# Reading a minibinder's interface with RsmD

The surface our binder covers is a helix and its neighbouring loops on RsmD, a 16S rRNA (guanine(966)-N(2))-methyltransferase from Eubacteriales. The binder is a helical miniprotein of 64 residues.

Target sequence: MRIIAGDYRGQRLKAVPGMNTRPTADKIKGAIFNVLQEKTPGARVLDLFAGTGNLALEALSRGAKEAVLIEKSRTAQQIIRENIDHMGVEQARLIGMDAFAYLEQHREERFDLIFIDPPYHQGLVEKSLKLLADPCRLTYSGVIIAETAKDENLESYDPFEIKKTGEYGDTKIWYLQRME

Starting binder: SAFAVFEAIARDPRSEEEVRALARYARQLRREGRDEEMFYLLYQFDQHNSEEATDRLLYLVFHQ

The target's helix presents R74, T75, Q78, I79 and E82, with S73 just before it and K14 and P17 on a nearby loop. All structures and changes in binding here are predictions, with nothing measured. Each mutant is built on the baseline, meaning the best design so far, and compared with it.

## 1. L58→F

Can you help me understand how L58→F, in the binder's fourth helix, affects recognition of the target? Predicted recognition improves.

The leucine rests against target R74, while the phenylalanine reaches both R74 and T75. The broader ring probably covers this surface better, although contacts also shift elsewhere: binder Y43 gains a hydrogen bond to the target's N20 backbone, and binder D35, D46 and E51 lose some packing. F58 joins the baseline.

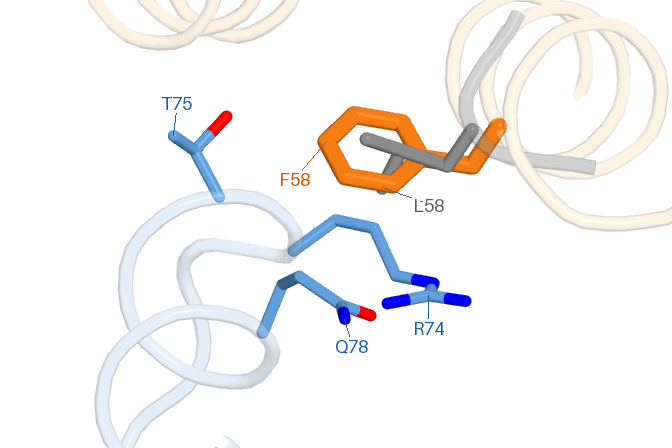
L58→F near target R74, T75 and Q78, with the old side chain gray, the new one orange and target residues blue. Dashes in these pictures mark polar contacts in a single prediction; the description keeps to bonds found in a majority of the models.

## 2. D46→E

Would you expect D46→E, in the binder's third helix, to destabilise the complex? No, the complex is predicted to be greatly stabilised.

Aspartate already hydrogen-bonds to target S73 and T75, including the T75 backbone. Glutamate keeps these bonds, adds one to the R74 backbone and nestles against S73 and R74. Elsewhere, binder F39 gains contact with T75 and Y43 loses its new bond.

The first turn of a helix has exposed backbone NH groups and a partial positive charge. One extra methylene plausibly lets the carboxylate cap that turn more fully. We carry E46 forward alongside F58.

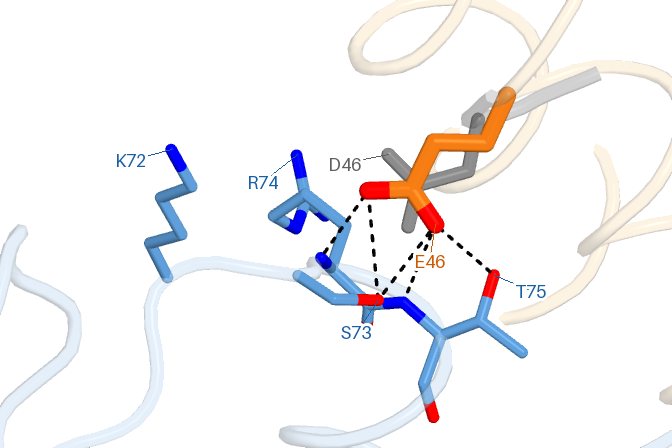
D46→E beside target K72, S73, R74 and T75.

## 3. F39→Y

If you tried F39→Y in the third helix, what would you anticipate? A decline in predicted binding.

The phenylalanine lies across target T75, Q78, I79 and E82. Tyrosine hydrogen-bonds to E82 but lets go of T75. Accommodating the hydroxyl may shift the ring at a cost the new bond cannot repay. We keep F39.

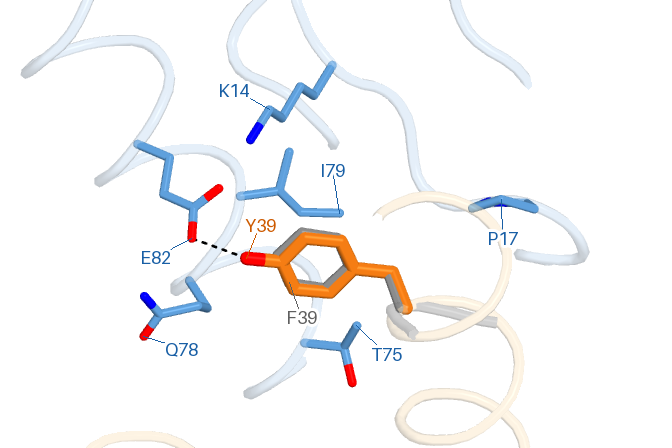
F39→Y among target K14, P17, T75, Q78, I79 and E82.

## 4. E36→Q

Where does E36→Q, also in the third helix, belong: stronger binder, weaker binder or no change? Essentially no change is predicted.

The glutamate has no lasting contact with the target. Glutamine leans on target P17, while binder F39 loses touch with T75. The charge here seems to matter little, and the baseline stands.

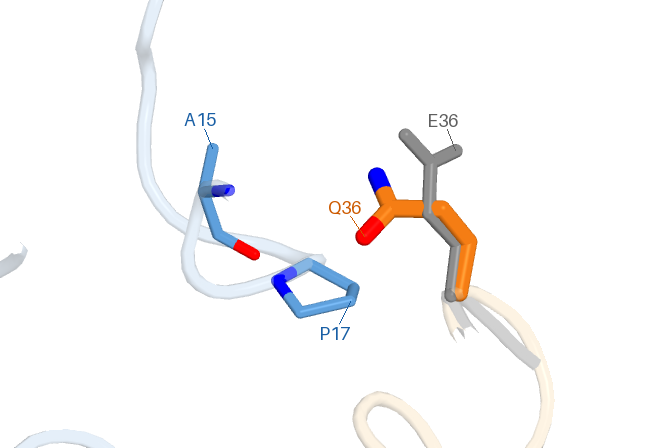
E36→Q near target A15 and P17.

## 5. F39→L

How might F39→L affect recognition? Modelled recognition suffers badly.

Leucine still meets target T75, Q78 and I79, but no longer reaches E82. Being hydrophobic is apparently not enough, and the breadth of a flat ring may be what this patch needs. F39 stays.

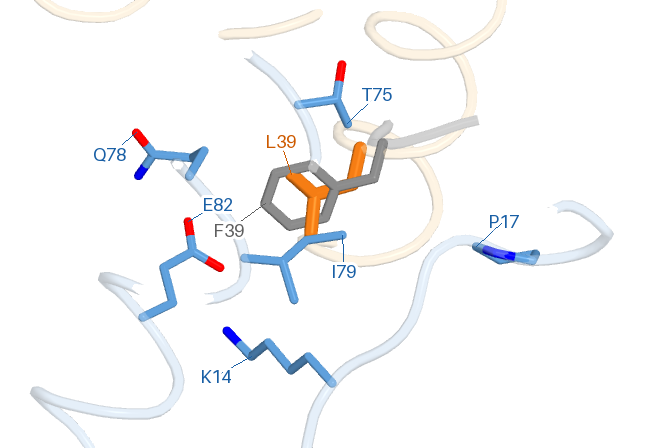
F39→L with target K14, P17, T75, Q78, I79 and E82.

## 6. Y43→T

Should Y43→T, one turn further along, destabilise the complex? Yes, the model suggests it does.

Tyrosine sits against target T75, whereas the short, branched threonine only grazes it. The lost coverage is a likely cause, and threonine is also a poorer helix former. We retain Y43.

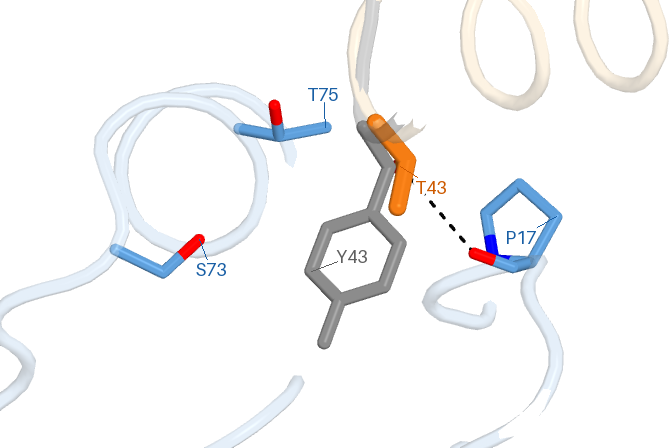
Y43→T near target P17, S73 and T75.

## 7. E46→R

Suppose you make E46→R: what happens to binding? A steep decline is predicted.

The mutant cannot be placed reliably on the target, so we have no new contacts to read. Chemically, a long, positive hydrogen-bond donor is a poor substitute for a carboxylate facing the backbone of target R74 and T75. E46 remains.

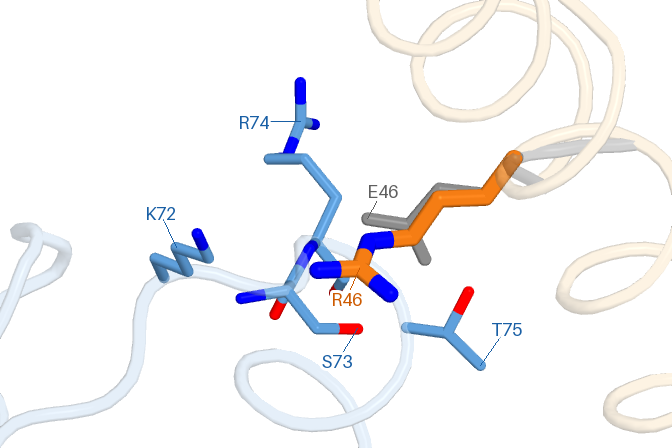
E46→R laid onto the baseline's pose, beside target K72, S73, R74 and T75.

## 8. R30→D

Is R30→D, in the second helix, stronger, weaker or unchanged? Much weaker, by prediction.

The arginine forms a salt bridge with target E82, though it also lies near the positive K14. Aspartate holds on to neither, and binder F39 slips from T75. Losing the bridge probably outweighs any relief from repulsion, so we keep R30.

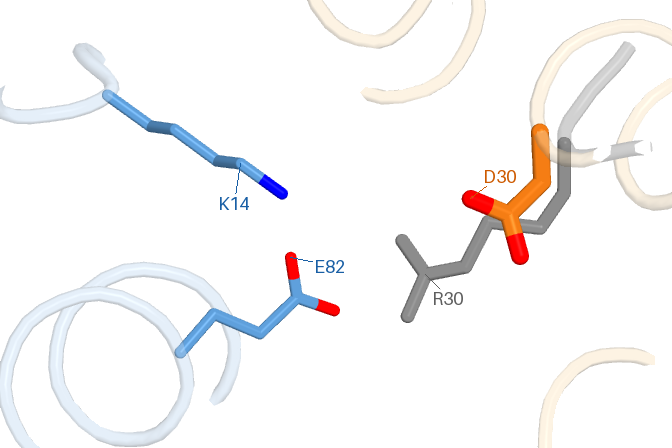
R30→D near target K14 and E82.

## 9. D35→E

I wonder what D35→E, in the third helix, does to recognition? Computed recognition suffers.

Both acids form a salt bridge with target K14, and both sit near the like-charged E82. Binder F39 loses its T75 contact, but that also happens with E36→Q at no apparent cost. The contacts leave this result unexplained, and D35 stays.

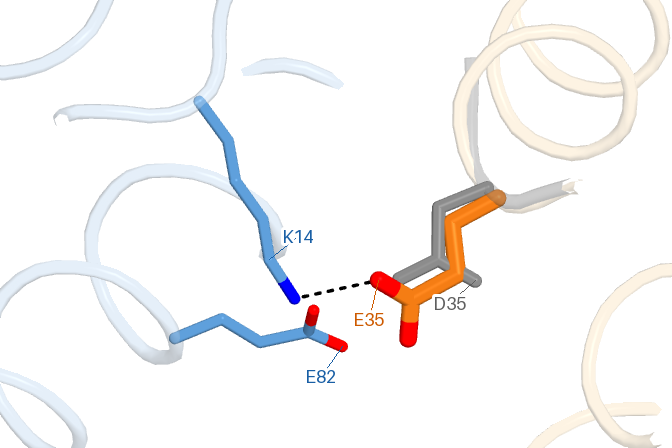
D35→E with target K14 and E82.

## 10. R30→Q

Would you expect R30→Q to destabilise the complex? Yes, predicted stability falls sharply.

Glutamine only brushes target E82 and cannot form a salt bridge. Since a neutral replacement fares badly just as an acidic one does, arginine's positive charge and reach are probably what count. The baseline is unchanged.

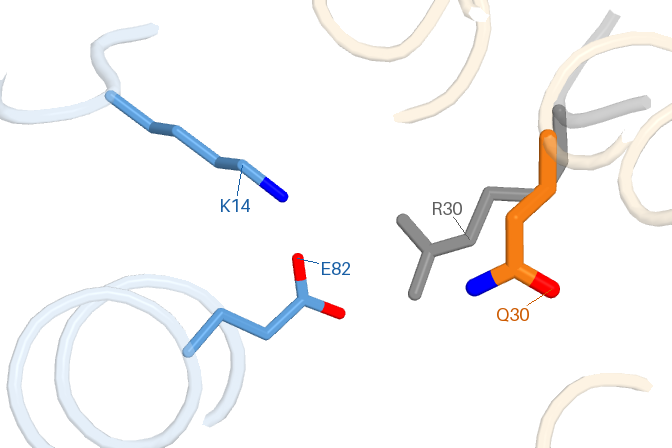
R30→Q beside target K14 and E82.

## 11. F39→Q

What outcome would you anticipate from F39→Q? A large decline in expected binding.

No trustworthy arrangement of the complex emerges for this mutant. A flexible polar amide presumably cannot replace the ring spanning target T75, Q78, I79 and E82, which fits the tyrosine and leucine results. F39 is retained.

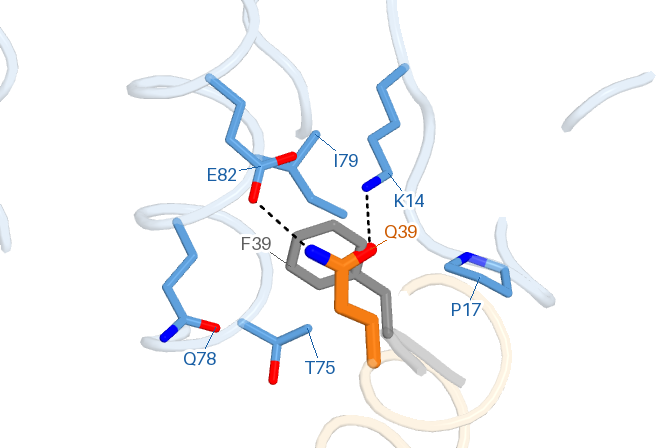
F39→Q among target K14, P17, T75, Q78, I79 and E82.

## 12. F62→Y

How would you sort F62→Y, near the end of the fourth helix: stronger, weaker or the same? It is a weaker binder in the model.

Either ring lies against target Q78, and tyrosine adds a hydrogen bond to E82. Binder E36 and Y43 also pick up contacts with the target's A15 backbone and G18, respectively. However, the salt bridge from binder R30 to E82 disappears. The hydroxyl may be displacing a more valuable partner, and we keep F62.

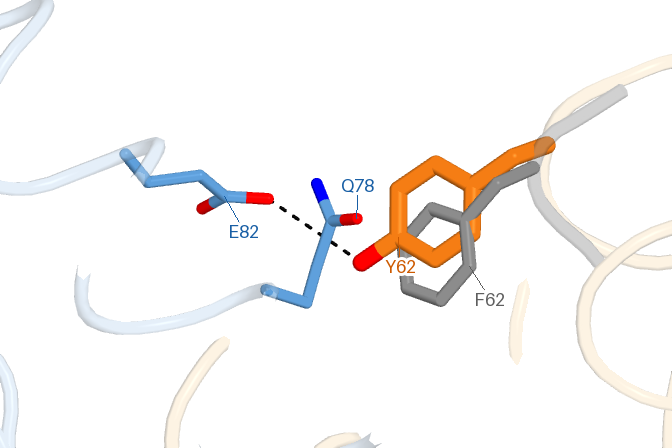
F62→Y near target Q78 and E82.

## 13. L42→F

Can you work out the effect of L42→F, in the third helix, on recognition? Recognition is predicted to suffer.

Leucine makes only glancing contact with target T75. Phenylalanine presses against it, but binder F39 and Y43 both lose their hold on that residue. The extra ring seems to crowd its neighbours, so L42 stays.

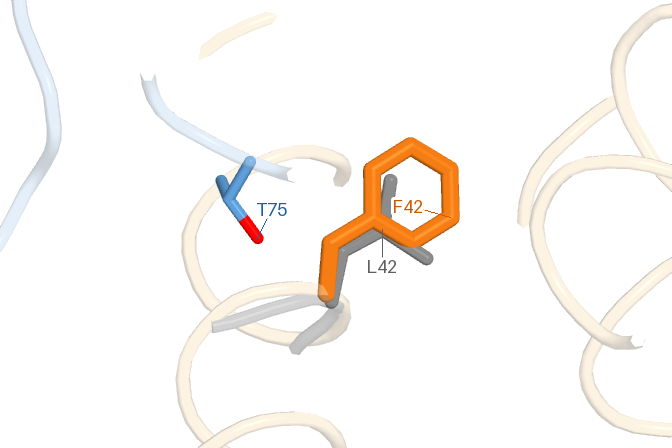
L42→F beside target T75.

## 14. E46→Y

Is E46→Y likely to destabilise the complex? Yes, the computed loss of stability is large.

How this mutant would sit on the target is uncertain. We can only infer that a bulky, uncharged ring cannot reproduce glutamate's hydrogen bonds around target S73, R74 and T75. We keep E46.

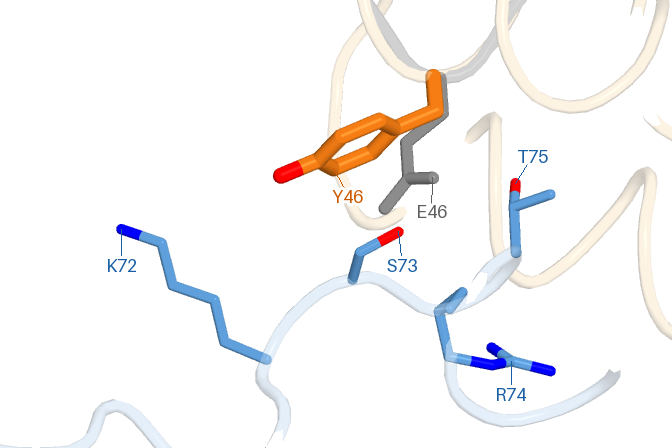
E46→Y superimposed on the baseline's pose, with target K72, S73, R74 and T75.

## 15. E46→Q

If you tried E46→Q, what would you expect for binding? A steep predicted decline.

Glutamine preserves the hydrogen bonds to target S73 and T75 and to the R74 and T75 backbone. It loses the snug fit against S73 and R74, while binder E36 gains contact with P17. Because glutamine is nearly glutamate's size, the missing negative charge is the likeliest explanation. E46 stays.

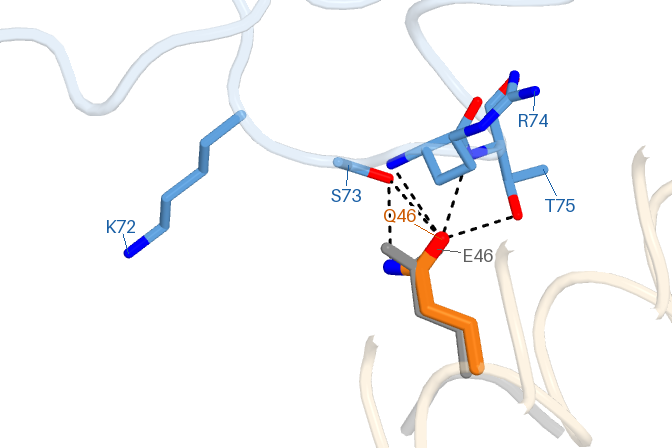
E46→Q beside target K72, S73, R74 and T75.

## What this target wants

The best design overall carries L58→F and D46→E. It is predicted to bind far better than the starting design, with a confidently modelled interface.

Final binder: SAFAVFEAIARDPRSEEEVRALARYARQLRREGRDEEMFYLLYQFEQHNSEEATDRLFYLVFHQ

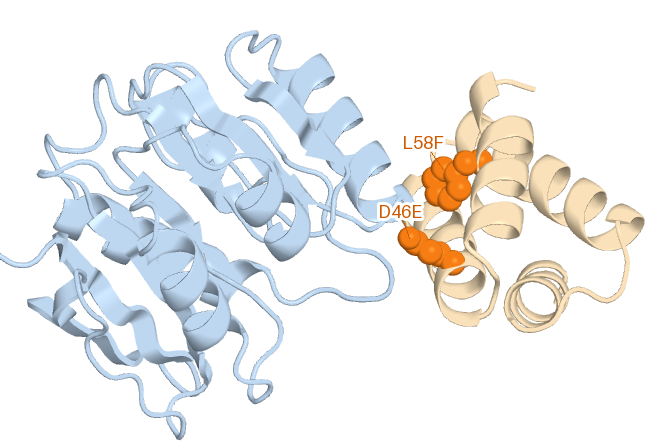
The final complex, with the target pale blue, the binder pale orange and side chains that differ from the start as orange spheres.

The predictions favor glutamate at binder position 46, where both length and negative charge seem to suit the start of the target's helix. They also favor arginine at 30, paired with target E82, and aspartate over glutamate at 35, facing K14.

Between these charges, the preferred surface is largely aromatic: binder F39 across target T75, Q78, I79 and E82, Y43 against T75, F58 over R74, T75 and Q78, and F62 on Q78. Binder Y40 also meets target P17, and T54 and D55 engage R74, though these positions are untested. Position 36 tolerates either glutamate or glutamine.

The predictions argue against removing or reversing the charges at 30 and 46, shrinking the rings at 39 and 43, or putting a ring at 42. They also disfavor tyrosine at 39 and 62, even though each offers a new hydrogen bond to target E82.